# Fitting a minibinder to peptidoglycan-associated lipoprotein

This site on peptidoglycan-associated lipoprotein from Desulfurellales mixes oily side chains with charged and polar groups. A binder must cover the oily surface while compensating the polar groups for the water it displaces.

Target sequence: MKKSVISLAAICCASFLAYGCSTAPKKPLAEKPAPQKQEVQKPVSTPAVSPTTTPSVSEEERLKEIFQRIHFNFDKYNLTHIDKWGINQDVPKVLDGIADYMAKHPNIKIKIEGNCDERGTEAYNLALGQKRADAAKNYLVMHGISPDRIETLSNGKLKPVDPAHNEYAWAKNRNDQFVILNK

Starting binder, a helical protein of 90 residues: MTLKELVRKYFPAYIMVLMLYQNVLENGEVEDEDEDEDAYEELDEENQETYRQARRAGRRGEAEQVYQQFQQLMARMRRELAEARRREQQ

The two are predicted to dock like this:
Amino acid sequence: MKKSVISLAAICCASFLAYGCSTAPKKPLAEKPAPQKQEVQKPVSTPAVSPTTTPSVSEEERLKEIFQRIHFNFDKYNLTHIDKWGINQDVPKVLDGIADYMAKHPNIKIKIEGNCDERGTEAYNLALGQKRADAAKNYLVMHGISPDRIETLSNGKLKPVDPAHNEYAWAKNRNDQFVILNK
Amino acid sequence: MTLKELVRKYFPAYIMVLMLYQNVLENGEVEDEDEDEDAYEELDEENQETYRQARRAGRRGEAEQVYQQFQQLMARMRRELAEARRREQQ
Repeated sequence: MKKSVISLAAICCASFLAYGCSTAPKKPLAEKPAPQKQEVQKPVSTPAVSPTTTPSVSEEERLKEIFQRIHFNFDKYNLTHIDKWGINQDVPKVLDGIADYMAKHPNIKIKIEGNCDERGTEAYNLALGQKRADAAKNYLVMHGISPDRIETLSNGKLKPVDPAHNEYAWAKNRNDQFVILNK
Repeated sequence: MTLKELVRKYFPAYIMVLMLYQNVLENGEVEDEDEDEDAYEELDEENQETYRQARRAGRRGEAEQVYQQFQQLMARMRRELAEARRREQQ
């Protein structure tokens, strides 16, 4: 049982913030503080709520597809193509889409919830779920998304998508869920 | 190379070397049978070499050497990201 872990988020965030994030004065942040210039394509009839308004039904379906769950192999938290047990997913491609959307909608904040299948102890899976959520966060931060827009937590094995006891269910249960905090 | 392509190039290696480091800290060394062959095959040649060096150090329980490989990887990544951002500003 592995229990003694360093914080992946601390190591990764410190290194990345010192380098990758500094490349971004966040140009949009640095130069257009001026929503003032908001200049973007915002033909907005209602103020300020464009990027965070409640979308139409078809837009909600589009957001669910963009912010879909990403999956993991057993006992892993790396981000790779999954093609096992009924899951076929290019995980980095999903995360690229999330990063693109968040870059275009700078007010969006999310929470990433890491989840595990039932095997192993609760403590082990709590730590593994945190590593899964942090891996996805760090991927998005490398794309230039500010870390303060991304919260992470772990549900361990306590929130299965499919409670059955087989490889197909366990593959579904190894995931990160993305929750938009301020639409 | 775009920012997205650079993240795709570096993130897999970054996470794999970090996983080696954590494994050494937790278990004292990395076992020969821990390698994720599919993830390794997706790395480019330079990052494969970084991973191989980190793995060799990890099999010897040399946590500081694994961390040095991680730092070298991060330095390369930072340099290339900075170059890519400069190109986009031109």

All structures and all verdicts on binding are computed rather than measured. Each step makes substitutions in the current lead, the best binder so far.

## Phe11Trp + Leu81His

Q: What does Phe11Trp + Leu81His do to the starting binder?

A: Computed binding goes down sharply. Phe11 nestles among the target's Leu79, Ala135, Asn138, Tyr139 and Met142, while binder Leu81 has no stable contact. The variant cannot be placed reliably. Tryptophan may be too bulky, though neither substitution is isolated.

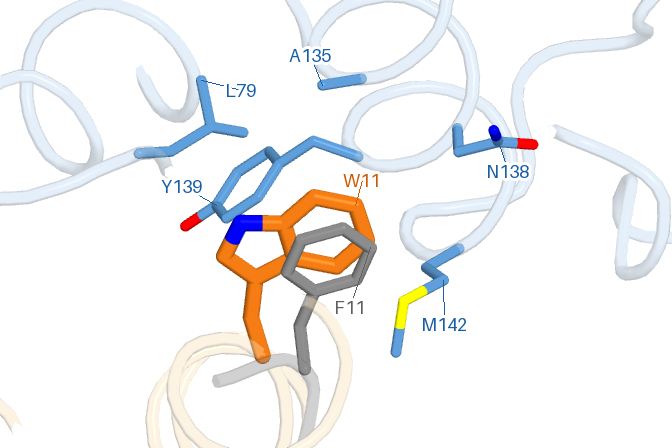
Phe11Trp, old side chain gray and new orange, with target Leu79, Tyr139 and Met142 in blue. These views use one predicted model apiece and draw its polar contacts as dashes; only those that persist from model to model count as bonds in the text.

## Arg8Glu

Q: How does the charge reversal Arg8Glu fare?

A: Predicted binding is far weaker. Arg8 lies against target Pro92 and Lys93 and forms a salt bridge with Asp96. Glutamate probably repels that aspartate, and no convincing complex emerges.

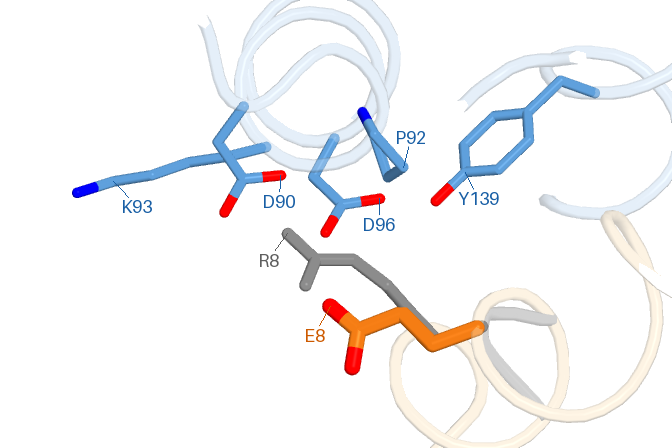
Arg8Glu overlaid on the earlier pose, near target Pro92, Lys93 and Asp96.

## Phe11Lys

Q: What follows from Phe11Lys?

A: It is computed to be very unfavorable, with no dependable pose. Lysine removes the ring from between target Leu79, Tyr139 and Met142, where burying a charge is probably costly.

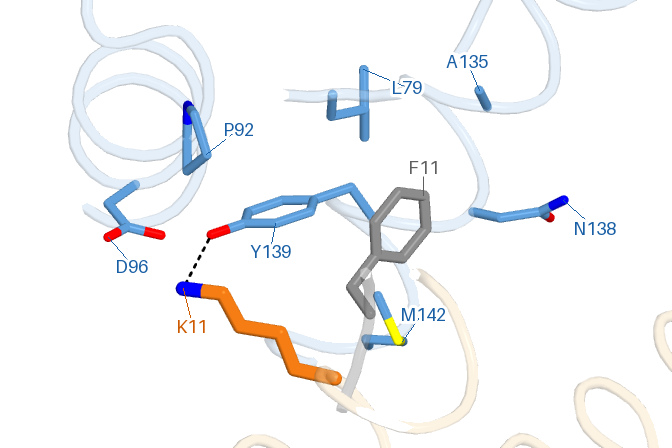
Phe11Lys among target Leu79, Tyr139 and Met142.

## Arg8Lys + Leu81Tyr

Q: What is the effect of Arg8Lys + Leu81Tyr?

A: Predicted binding is greatly reduced, and the binder's placement becomes uncertain. Lysine keeps the charge but may reach target Asp96 less well than arginine's longer, forked side chain. Tyrosine at the previously unengaged binder position 81 could also contribute.

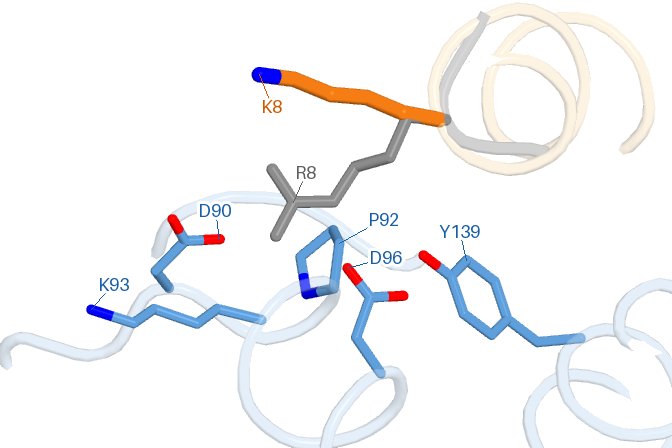
Arg8Lys superimposed on the earlier pose, near target Asp90 and Asp96.

## Glu26Lys + Phe70Asp

Q: Which way does Glu26Lys + Phe70Asp move computed binding?

A: It goes down steeply. Glu26 pairs with target Lys131, and Phe70 touches target Ile11, but the variant has no trustworthy pose. Repulsion between lysines, a charge facing isoleucine, or both may be responsible.

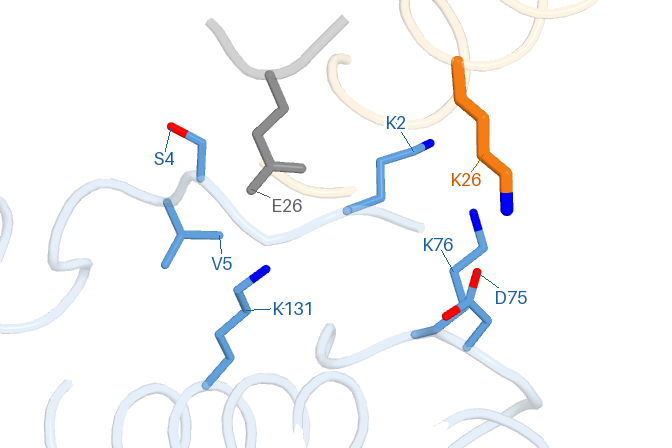
Glu26Lys overlaid on the earlier pose, near target Asp75 and Lys131.

## Ile15Gln + Met77Ile

Q: How does Ile15Gln + Met77Ile compare with the starting binder?

A: Predicted binding is much stronger, making this the current lead. Ile15 rests on target Tyr77 and Asn78. In a shifted pose, Gln15 keeps the Asn78 contact and hydrogen-bonds to the target backbone at Tyr77 and Leu79. Binder position 77 touches target Met142 before and after. The amide plausibly satisfies backbone groups that isoleucine cannot, but the two substitutions' effects cannot be separated.

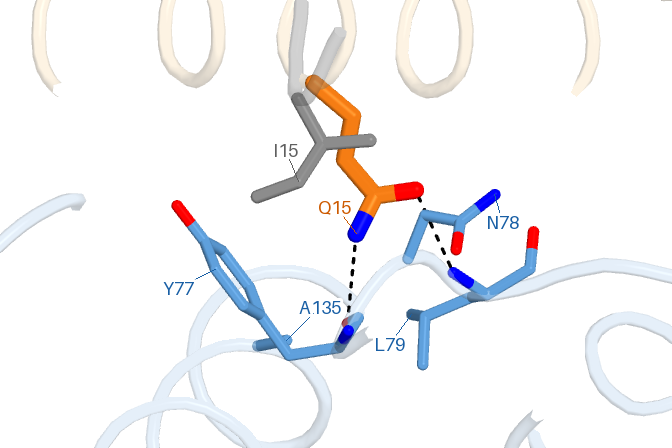
Ile15Gln beside target Tyr77, Asn78 and Leu79.

## Tyr14Phe

Q: What happens when Tyr14Phe removes a hydroxyl?

A: Computed binding goes down. Phe14 still touches target Asn138 and Met142 and adds Cys12 and Phe16, but tyrosine's hydrogen bond to Asn138 disappears. The binder shifts, and its Arg85 loses a hydrogen bond to the backbone of target Met142. The extra packing apparently does not repay these losses.

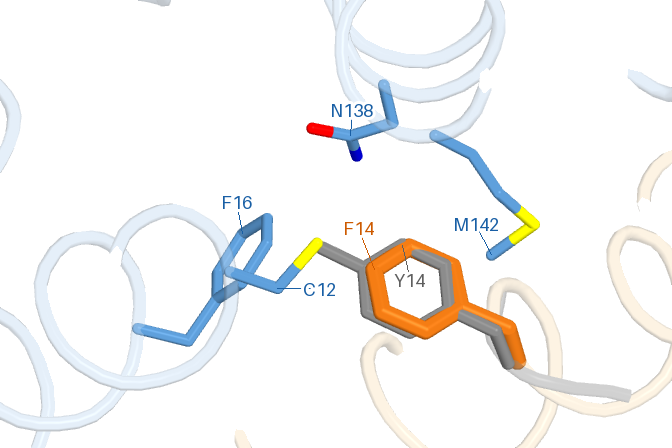
Tyr14Phe, with the old binder overlaid on the new pose, near target Phe16, Asn138 and Met142.

## Tyr14Trp + Tyr21His

Q: What comes of Tyr14Trp + Tyr21His?

A: The pair is computed to be strongly unfavorable. Tyr14 engages target Asn138 and Met142, while Tyr21 leans on target Leu8. Without a credible model of the new complex, the cause remains open.

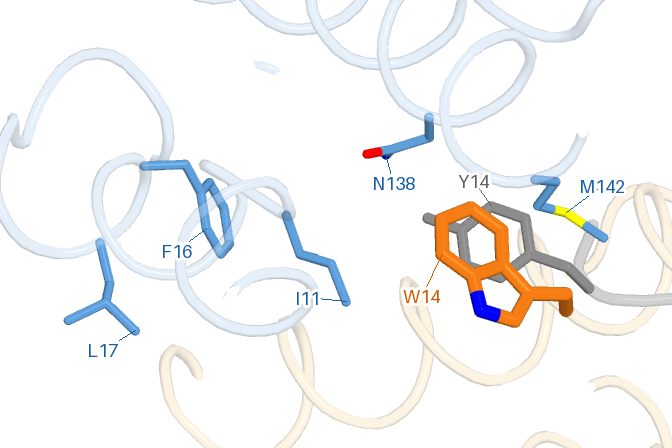
Tyr14Trp near target Phe16, Asn138 and Met142.

## Phe11Ile

Q: How does the current lead respond to Phe11Ile?

A: Predicted binding is much weaker, and no clear pose remains. Isoleucine is hydrophobic but smaller and branched, so it probably cannot fill the space between target Leu79, Tyr139 and Met142 as the flat ring does.

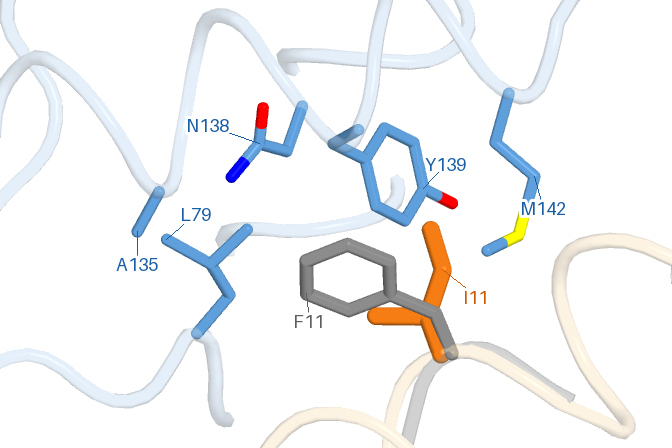
Phe11Ile superimposed on the earlier pose, among target Leu79, Tyr139 and Met142.

## Leu3Phe + Phe70Tyr

Q: What does Leu3Phe + Phe70Tyr do?

A: Predicted binding is improved, and both substitutions are carried forward. Leu3 only grazes target Met142 and His143, whereas Phe3 sits against His143. The pose shifts, Tyr70 lacks phenylalanine's contact with target Ile11, and binder Arg85 loses its hydrogen bond to the Met142 backbone. Ring packing on histidine may explain the gain, though neither substitution is tested alone.

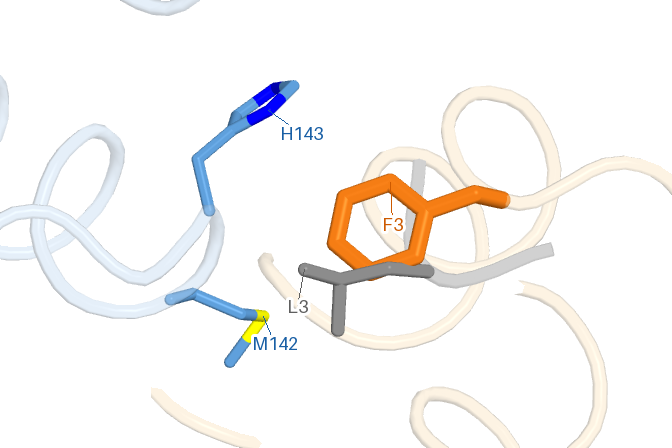
Leu3Phe beside target Met142 and His143.

## Lys4Tyr + Glu62Phe

Q: How does Lys4Tyr + Glu62Phe fare?

A: Computed binding goes down markedly, leaving the pose unresolved. Lys4 touches target Asp96 and forms a salt bridge with Asp100, which tyrosine cannot reproduce. That is a likely cause, although replacing Glu62, in a binder loop without lasting target contact, may also matter.

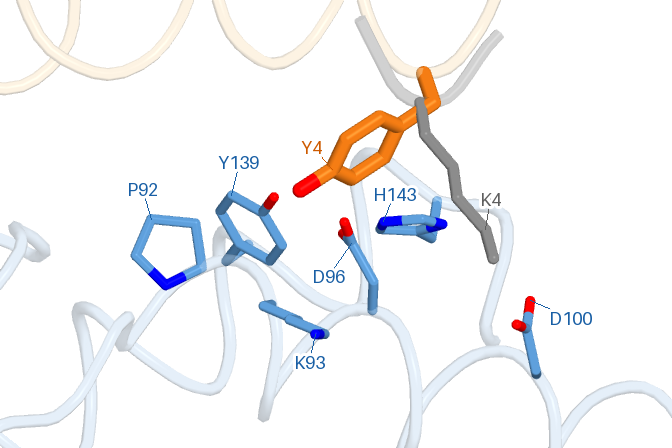
Lys4Tyr overlaid on the earlier pose, near target Asp96 and Asp100.

## Arg8Gln + Glu35Asp

Q: What results from Arg8Gln + Glu35Asp?

A: Predicted binding is severely reduced, with no reliable placement. Arg8 now bridges both Asp90 and Asp96 of the target, while the binder's loop residue Glu35 has no regular partner there. Losing arginine is the likelier explanation.

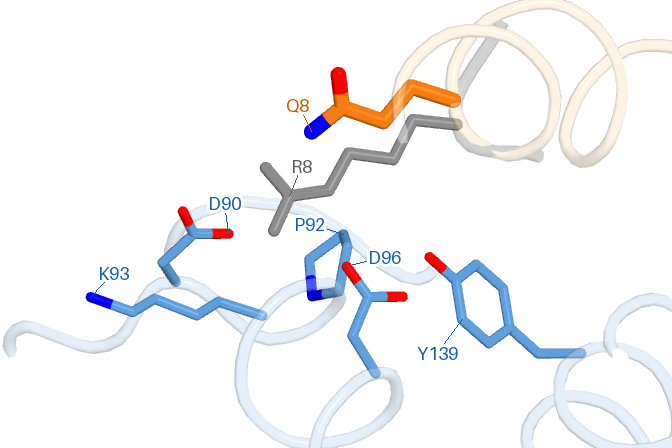
Arg8Gln superimposed on the earlier pose, near target Asp90 and Asp96.

## Phe11Tyr + Pro12Arg

Q: Where does Phe11Tyr + Pro12Arg leave predicted binding?

A: It is far weaker. In a shifted pose, Tyr11 retains target Leu79, Tyr139 and Met142, loses Asn138 and hydrogen-bonds to the Ala135 backbone. Binder Leu81 gains contact with target Met142, and position 12 stays unengaged. These contacts do not readily explain the loss. Burying a hydroxyl or replacing proline may carry a cost.

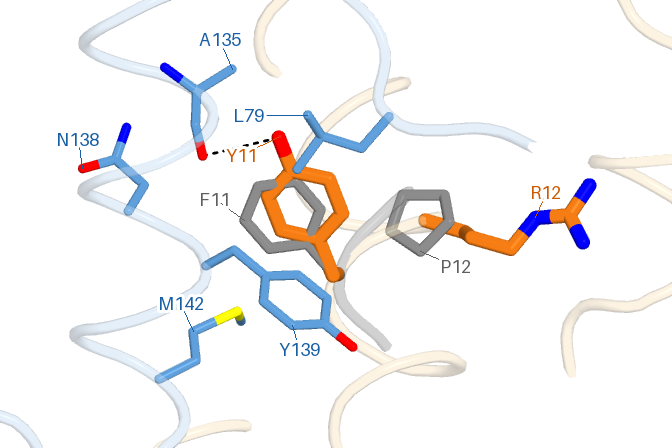
Phe11Tyr + Pro12Arg with target Leu79, Ala135, Tyr139 and Met142.

## Arg8Met + Glu35Gln

Q: What about Arg8Met + Glu35Gln?

A: This pair is computed to be highly unfavorable and yields no convincing complex. Methionine might mimic arginine's packing against target Pro92 and Lys93, but it cannot form the salt bridges. Those probably matter more than binder Glu35, which lacks a stable contact.

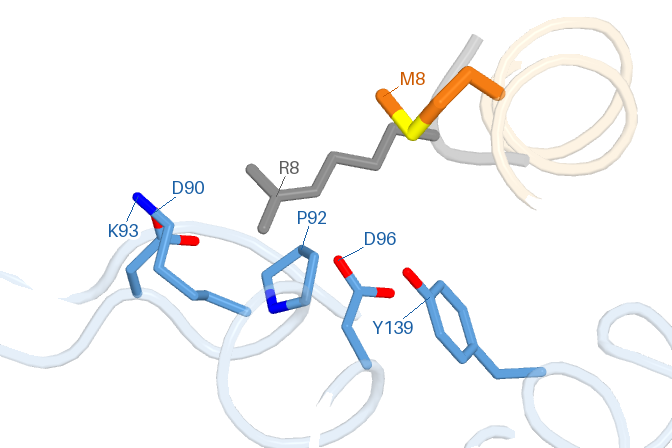
Arg8Met near target Asp90, Pro92, Lys93 and Asp96.

## Arg60Val

Q: What is the effect of Arg60Val?

A: Computed binding goes up, and the variant becomes the current lead. Neither side chain at this position in the binder's third helix consistently touches the target. The pose shifts and binder Phe11 regains contact with target Ala135, suggesting an indirect effect.

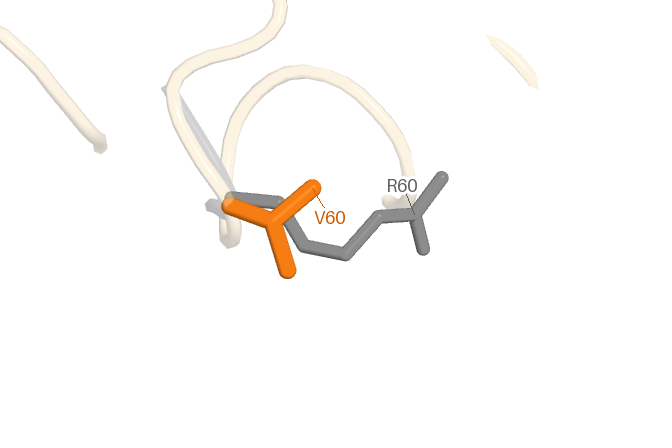
Arg60Val, with the old binder overlaid on the new pose and no target residue close enough to draw.

## What this target wants

The best design combines Leu3Phe + Ile15Gln + Arg60Val + Phe70Tyr + Met77Ile. Its interface is modelled with confidence, and predicted binding is far stronger than at the start.

Final sequence: MTFKELVRKYFPAYQMVLMLYQNVLENGEVEDEDEDEDAYEELDEENQETYRQARRAGRVGEAEQVYQQYQQLMARIRRELAEARRREQQ

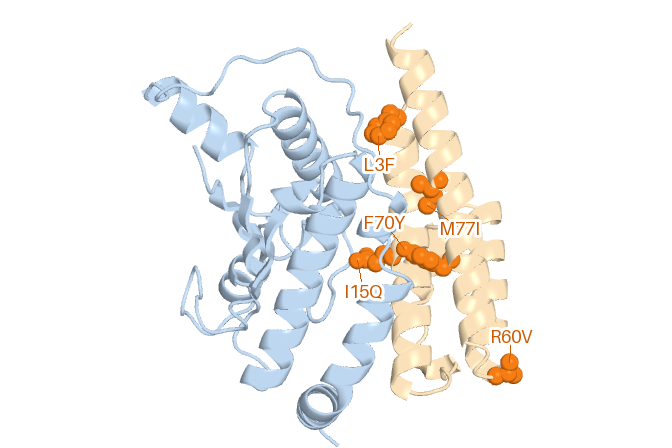
The final complex, target pale blue and binder pale orange, with side chains that differ from the start as orange spheres.

The predictions favor an interface carried by the binder's first helix. Phe11 fills the patch around target Leu79, Tyr139 and Met142, flanked by binder Val7 and Tyr14. Tyrosine is preferred to phenylalanine at 14, although its hydrogen bond is absent from the final model. Arg8 pairs with target Asp90 and Asp96, and Lys4 with target Asp100.

Phe3 against target His143, Gln15 against target Tyr77 and Ile77 against target Met142 are supported only by paired substitutions, and Gln15 ends up packing without its earlier hydrogen bonds. Val60 is favored away from the interface.

The predictions argue against reversing or removing the positive charges that face the target's aspartates, and against assuming that similar residues are interchangeable. Every variant tried that replaces binder Arg8 or Phe11, alone or in a pair, has much weaker computed binding.